Tuning an antibody against LYR motif-containing protein 4

The surface this antibody covers on LYR motif-containing protein 4 (isoform X3) is mostly helical, with a few loop residues alongside. It offers a cluster of tyrosines, a spread of aliphatic side chains, several arginines and an aspartate at the end of the sequence.

Target sequence: MAASSRAQVLSLYRALLRESKKFSSYNYRTYAIRRIRDVFRENKNASDPKMVQALLDQAKDSLAIIQRQFTFD

Starting antibody Fv: VH: QVQLVQSGAEVKKPGASVKVSCKASGYTFTDFEMHWVRQAPGQGLEWMGRINPKKGATKYAPRLQDRVTMTRDTSTSTVYMELSSLRSEDTAVYYCARLNLDEMNYWGQGTTVTVSS VL: DVVMTQSPLSLPVTLGQPASISCKSSQSLLFLLGIHSLNWFQQRPGQSPRRLIYEASKRDSGVPDRFSGSGSGTDFTLKISRVEAEDVGVYYCMQELYNPGTFGQGTRLEIK

Predicted starting complex, target first:
Amino acid sequence: MAASSRAQVLSLYRALLRESKKFSSYNYRTYAIRRIRDVFRENKNASDPKMVQALLDQAKDSLAIIQRQFTFD
Amino acid sequence: QVQLVQSGAEVKKPGASVKVSCKASGYTFTDFEMHWVRQAPGQGLEWMGRINPKKGATKYAPRLQDRVTMTRDTSTSTVYMELSSLRSEDTAVYYCARLNLDEMNYWGQGTTVTVSS
Amino acid sequence: DVVMTQSPLSLPVTLGQPASISCKSSQSLLFLLGIHSLNWFQQRPGQSPRRLIYEASKRDSGVPDRFSGSGSGTDFTLKISRVEAEDVGVYYCMQELYNPGTFGQGTRLEIK
């Protein structure tokens, strides 16, 4: 269960990086990539199920936000 | 030390164009977008547009899109803003600014453009 | 365009008293990972603007700790815990998450 949730977090993290590289704005692209890496690094060893679920929810919300911003840019 | 130094004040007649320069120093010019913001006398700040100095790509405020052109010269680390078909309401102080999301912002000293008949 | 609405537009304050400025955006300013992309700028008389707050609540380097920002979504606040004479000027909230970038109307802070 924890290993499966961590795999989901990693999958969403990779998707976040992939979508962030599509920003045409240099400032937003580099900022998004940096912030995503920082959050993943800070939480790479999370094992508490509540913390892992919060990371999953945050990653999903962030992906939607990046895709919305990409459409408007 | 990051510095943004703008060209001097301009007095123009309606219908003319003005081109304001902004020379950047103290950082890698092509790594950061440059913005232009203007302020009419006694008024608030108005965002005009931005330029990516590496590729030259621009985005302009829709209100100004037909009259504004932003360019850059990477060899002199300078951005330019040209506003055409000037009107009296274009009288303002024009600022270049390196606006960052999570790093320090820097603003030029401002360039006064006066449009009078 | 994202409309940024500030209140009050004029803010007379007695020295040493607190001040509070509201900014409401017509769109959520939530950026990725729980961050709100809302800036506060100060413009002292005769000077270029300077940023005080970024990400809704983080102070730029050199900004006194009497300045604080808070808020989320569409509602944001700048507070000055004890106003000093040097705080006179106009304060703007600003977003550039959406194109075009937009500023609030400004709040003129004056000592009464």

Nothing here is measured in an experiment: the structures and the effects on binding are all computational predictions. Residues are numbered sequentially along each chain, not by an antibody scheme, and antibody residues are marked heavy or light. Each mutant is built on the best design so far, called the template, and compared with it.

Problem: Light F31 rests against target Y28 and Y31, and light Y98 hydrogen bonds to target R68. What does light F31V/Y98W do?

Solution: It underperforms in silico, so the template stays. The mutant cannot be placed on the target with confidence, which leaves no contacts to read. Valine may be too small to replace a ring among tyrosines, but either mutation could be responsible.

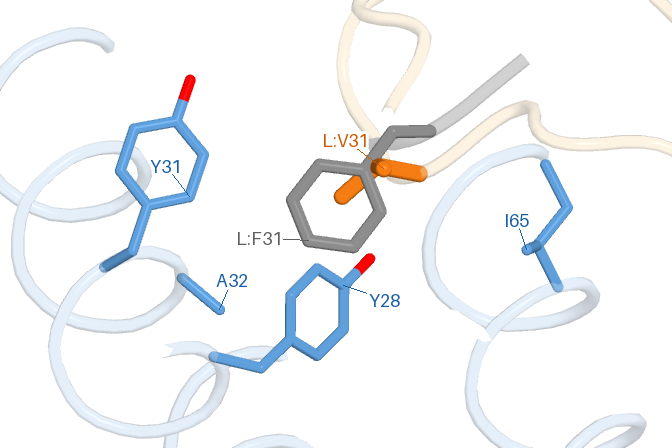
Light F31V, with the old side chain in gray, the new one in orange, and target Y28, Y31, A32 and I65 in blue. These views use one predicted model apiece and draw its polar contacts as dashes; the text follows the consensus of the predictions, so the two can differ.

Problem: Heavy D31 lies against target Y26. How does the hydrophobic replacement heavy D31I fare?

Solution: The prediction is essentially unchanged, and the mutation is not kept. Isoleucine still meets target Y26 and adds a backbone hydrogen bond to it, suggesting that the aspartate's charge matters little.

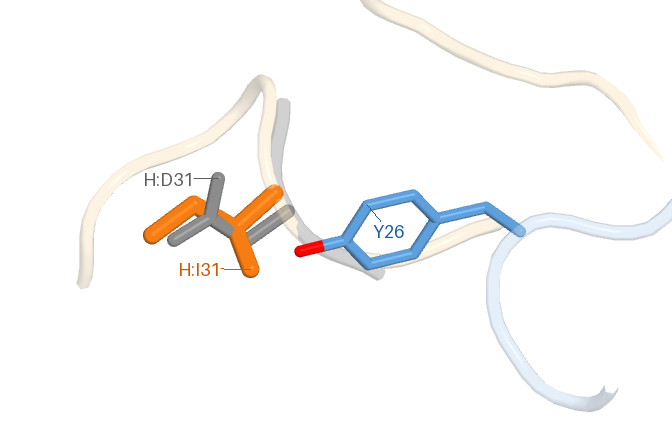
Heavy D31I beside target Y26.

Problem: With heavy D31 on target Y26 and light F31 on target Y28 and Y31, what comes of heavy D31M/light F31Y?

Solution: The mutant ties in silico and is set aside. Methionine only grazes target Y26. The new tyrosine keeps both aromatic neighbours, reaches target F23 and hydrogen bonds to the backbone of target Y28, while light L32 loses target S62 and I66. These changes may cancel out.

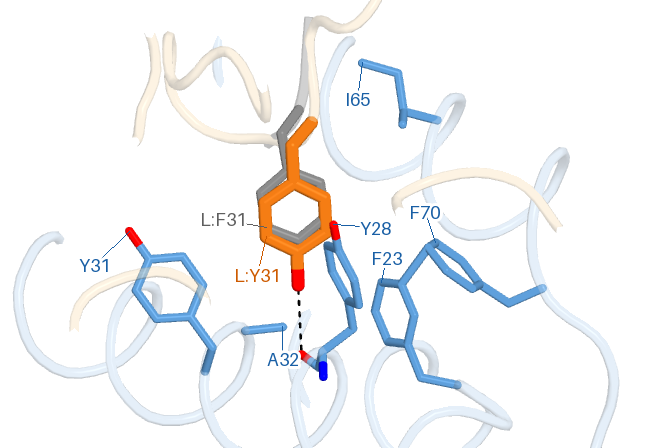
Light F31Y among target F23, Y28, Y31, A32, I65 and F70.

Problem: Light Y98 makes a hydrogen bond to target R68. What happens with light Y98Q?

Solution: There is no clear predicted change, and the template stands. Glutamine merely brushes target R68, Q69 and F72, so the tyrosine's hydrogen bond probably contributes little.

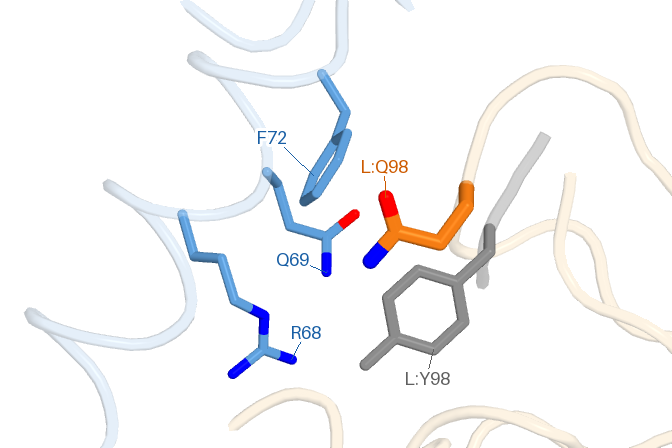
Light Y98Q near target R68, Q69 and F72.

Problem: Light L33, in CDR-L1, touches target R35, I36, V39 and Q58, with backbone hydrogen bonds to target Q58 and S62. What is the effect of light L33F?

Solution: It brings a predicted gain and becomes the template. Phenylalanine contacts target I36, V39, Q58, A59 and S62 and keeps the backbone bond to S62. The larger ring likely fills this mostly nonpolar space between helices more completely.

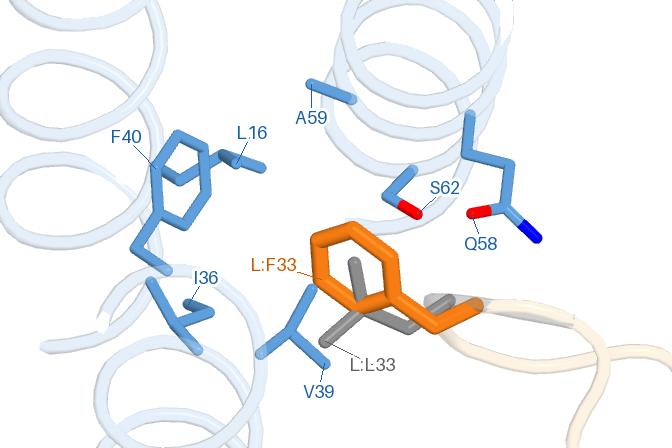
Light L33F with target L16, I36, V39, F40, Q58, A59 and S62.

Problem: Heavy N100, in CDR-H3, hardly reaches target N27. What does the extra methylene of heavy N100Q change?

Solution: The mutant is level with the template in silico and is not carried forward. Glutamine does hydrogen bond to target N27, and heavy K59 gains a salt bridge to target D73. Such polar contacts may only repay the cost of displacing water.

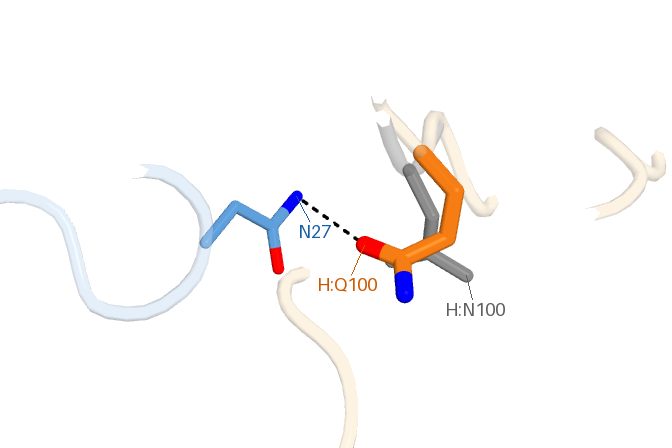
Heavy N100Q beside target N27.

Problem: Light L32 sits among target A32, I36, S62 and I66. How does its isomer do in light L32I?

Solution: This mutant outperforms the template in silico and replaces it. Isoleucine retains target A32, S62 and I66 and trades I36 for R35. Branching closer to the backbone may suit the site or steady the loop, though the contacts alone do not explain the gain.

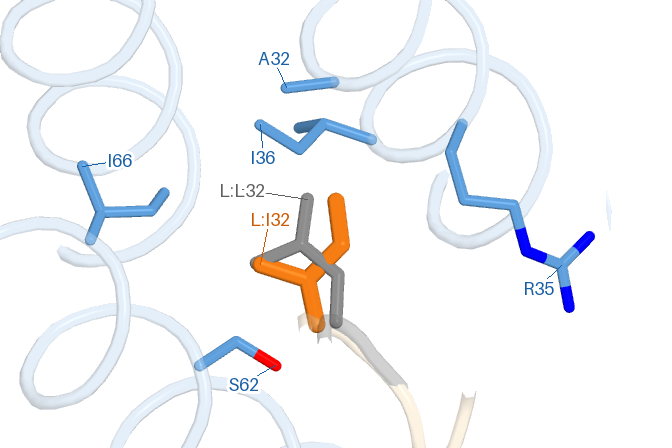
Light L32I among target A32, R35, I36, S62 and I66.

Problem: Heavy L101 contacts target N27, Y28 and Y31, while light S37 only skims target Y28. What follows from heavy L101M/light S37I?

Solution: The result is a predicted gain, and both mutations join the template. Methionine keeps leucine's partners, and the new isoleucine settles against target Y31 as light I35 leaves it. Better nonpolar packing around that tyrosine is a plausible reason, but neither mutation can be credited alone.

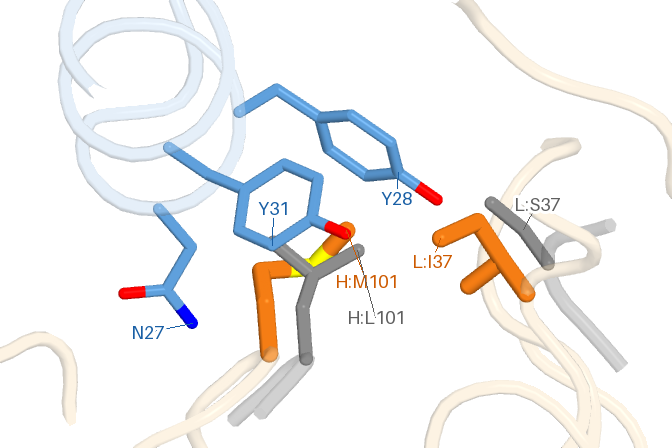
Heavy L101M/light S37I with target N27, Y28 and Y31.

Problem: Light I32 now touches target A32, R35, S62 and I66. What does a polar side chain do there, in light I32N?

Solution: It causes a large predicted loss, so isoleucine stays. Asparagine holds only target S62 and I66, and neighbouring light F31 loses target F23 and Y28. An amide is probably costly to bury among largely nonpolar groups.

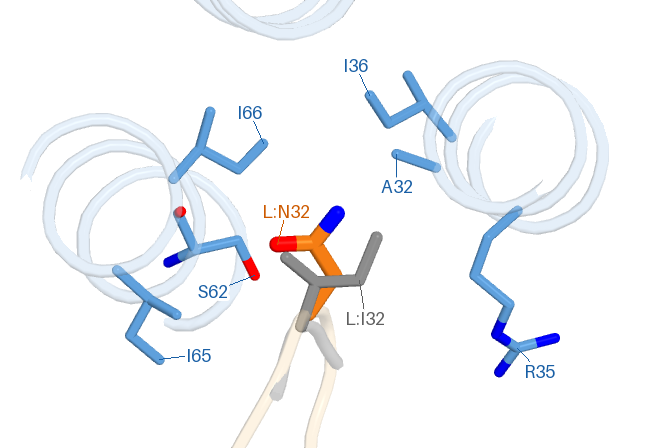
Light I32N with target A32, R35, I36, S62, I65 and I66.

Problem: Given those same light I32 contacts, how does light I32L, a return to leucine, compare on the current template?

Solution: It underperforms in silico and is dropped. Leucine again touches target I36 instead of R35. Since the two side chains match in size, the preference seems to be one of shape.

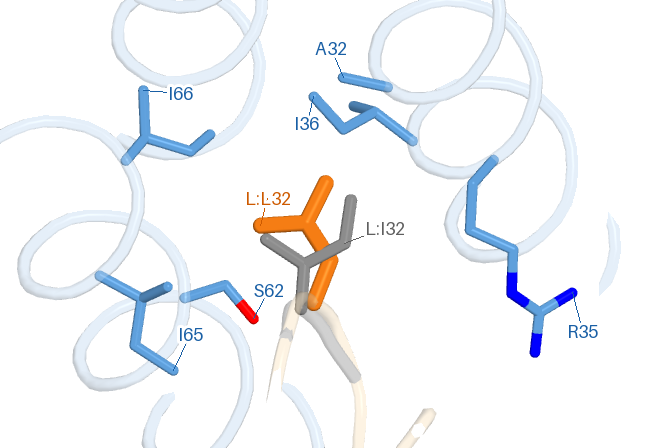
Light I32L with target A32, R35, I36, S62, I65 and I66.

Problem: Light L97, in CDR-L3, meets target Y28 and Q69 through both packing and backbone hydrogen bonds. What if it changes along with light I32, in light I32L/L97I?

Solution: The pair gives a predicted loss, leaving the template as it is. The new leucine swaps target R35 for I36, light I97 lets go of target Q69, and light F31 loses target Y28 and I65. Light I32L is unfavorable alone, so the share of light L97I is unclear.

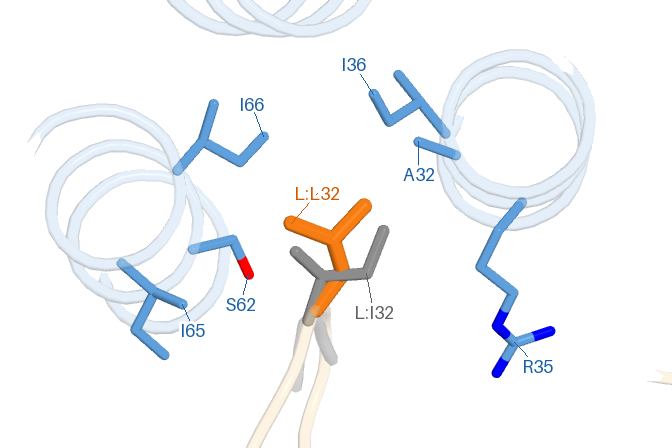
Light I32L, from light I32L/L97I, near target A32, R35, I36, S62 and I66.

Problem: The ring of light F33 spans target I36, V39, Q58, A59 and S62. What is the result of light F33A?

Solution: The mutant underperforms by a wide margin in silico, and phenylalanine remains. Alanine reaches only target V39, and the backbone hydrogen bond to target S62 is gone. A methyl group presumably leaves most of the space empty.

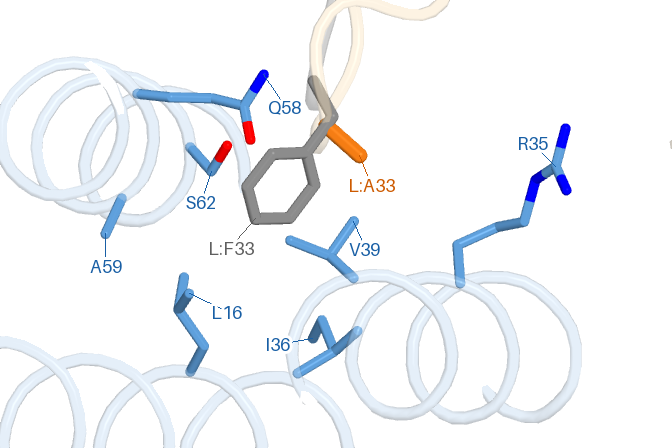
Light F33A with target L16, R35, I36, V39, Q58, A59 and S62.

Problem: In this template, light F31 is surrounded by target F23, Y28, Y31, A32 and I65. How does light F31Y behave on its own?

Solution: A predicted loss follows, and it is not adopted. Tyrosine keeps only target Y31 and I65, and light L97 stops packing against target Y28. The earlier mutant containing light F31Y was neutral, so room for the hydroxyl may depend on its surroundings, which now include light I32 and F33.

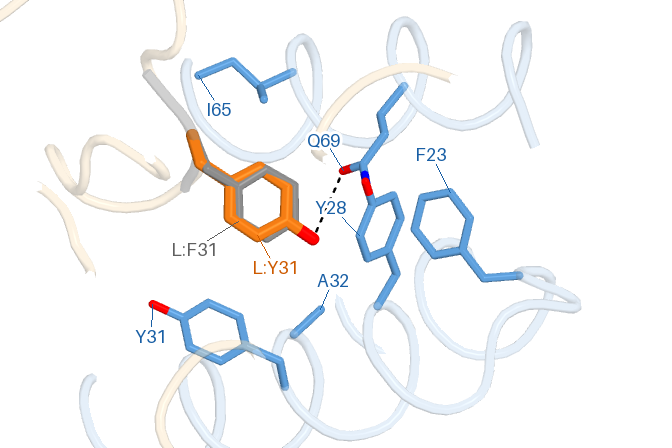
Light F31Y among target F23, Y28, Y31, A32, I65 and Q69.

Problem: Light F33 covers target I36, V39, Q58, A59 and S62. Where does restoring leucine with light F33L leave the design?

Solution: The predicted loss is large, and the template holds. Leucine picks up target R35 and keeps the backbone bond to target S62, but no longer packs against A59 or S62. Hydrophobicity alone appears insufficient without the ring's size and shape.

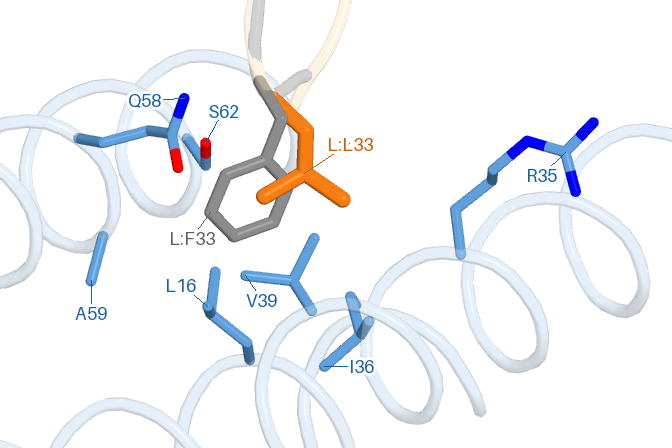
Light F33L with target L16, R35, I36, V39, Q58, A59 and S62.

Problem: Heavy R50, in CDR-H2, leans on target S25 and forms a salt bridge with target D73. What does heavy R50T do?

Solution: Threonine underperforms in silico, so arginine is retained. The new side chain makes no consistent contact with the target. Being short and uncharged, it cannot replace the salt bridge, which likely accounts for some of the loss.

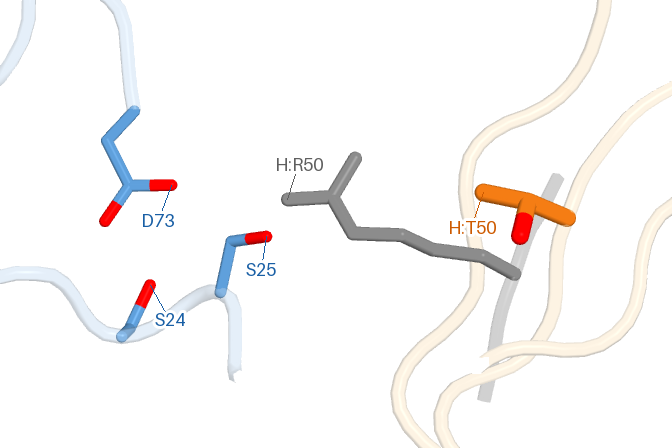
Heavy R50T near target S24, S25 and D73.

Problem: Heavy D31 has a backbone hydrogen bond to target Y26, and light I32 contacts target A32, R35, S62 and I66. How does heavy D31T/light I32L fare?

Solution: It shows a predicted loss, and neither mutation is kept. Threonine scarcely meets target Y26, and leucine shifts from target R35 to I36. Although light F33 gains target L16 and F40, the leucine could explain the outcome by itself.

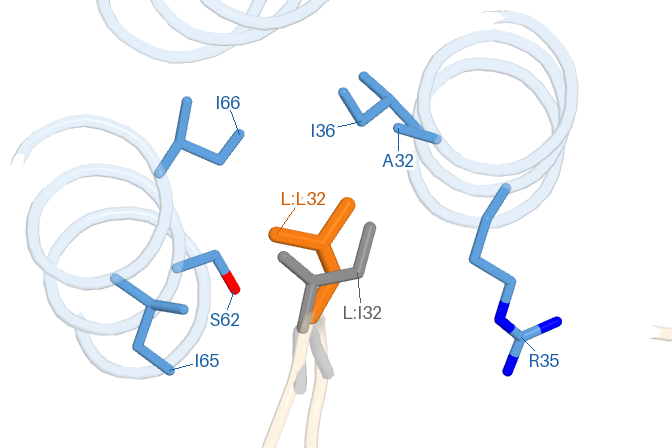
Light I32L, from heavy D31T/light I32L, near target A32, R35, I36, S62 and I66.

Problem: Heavy F32 makes only glancing contact with target Y26, while light I32 sits against target A32, R35, S62 and I66. What about heavy F32Y/light I32L?

Solution: This pair underperforms in silico and is left behind. The new tyrosine finds no stable partner on the target, and leucine makes its usual exchange of target R35 for I36. Again, light I32L may be enough to account for the loss.

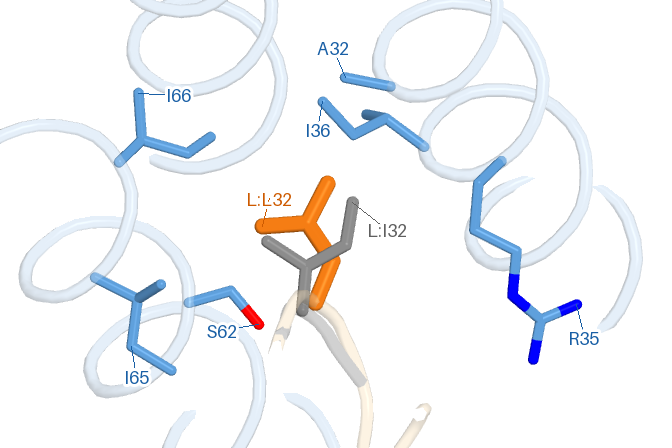
Light I32L, from heavy F32Y/light I32L, near target A32, R35, I36, S62 and I66.

The best design overall carries heavy L101M and light L32I/L33F/S37I. It far outperforms the starting antibody in silico, and its interface is predicted with moderate confidence.

Final antibody Fv: VH: QVQLVQSGAEVKKPGASVKVSCKASGYTFTDFEMHWVRQAPGQGLEWMGRINPKKGATKYAPRLQDRVTMTRDTSTSTVYMELSSLRSEDTAVYYCARLNMDEMNYWGQGTTVTVSS VL: DVVMTQSPLSLPVTLGQPASISCKSSQSLLFIFGIHILNWFQQRPGQSPRRLIYEASKRDSGVPDRFSGSGSGTDFTLKISRVEAEDVGVYYCMQELYNPGTFGQGTRLEIK

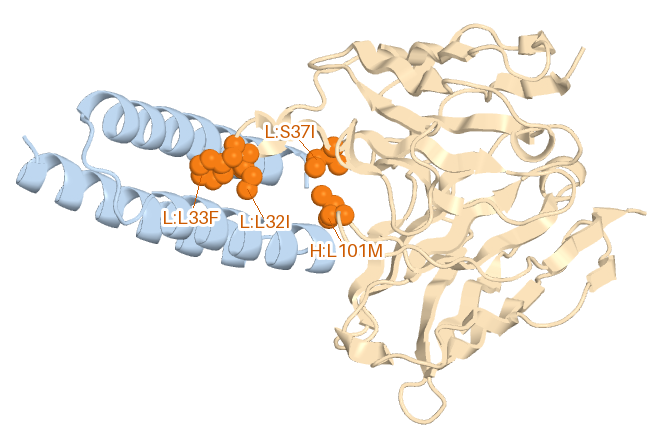
The final complex, with the target in pale blue, the antibody in pale orange, and the side chains that differ from the start as orange spheres.

For this target, the predictions favor a closely fitted hydrophobic CDR-L1. That means phenylalanine at light 31 among target F23, Y28 and Y31, isoleucine at light 32 against target A32, R35, S62 and I66, and phenylalanine at light 33 reaching from target I36 and V39 across to A59 and S62. They also favor heavy M101 and light I37, taken together, around target Y31, and an arginine at heavy 50 to pair with target D73.

Heavy 31, heavy 100 and light 98 appear more tolerant, and the hydrogen bonds added at the first two bring no predicted gain. What the predictions advise against is a smaller side chain at light 33, asparagine or even leucine at light 32, a hydroxyl on light F31 in the final loop, and a short, neutral residue in place of heavy R50.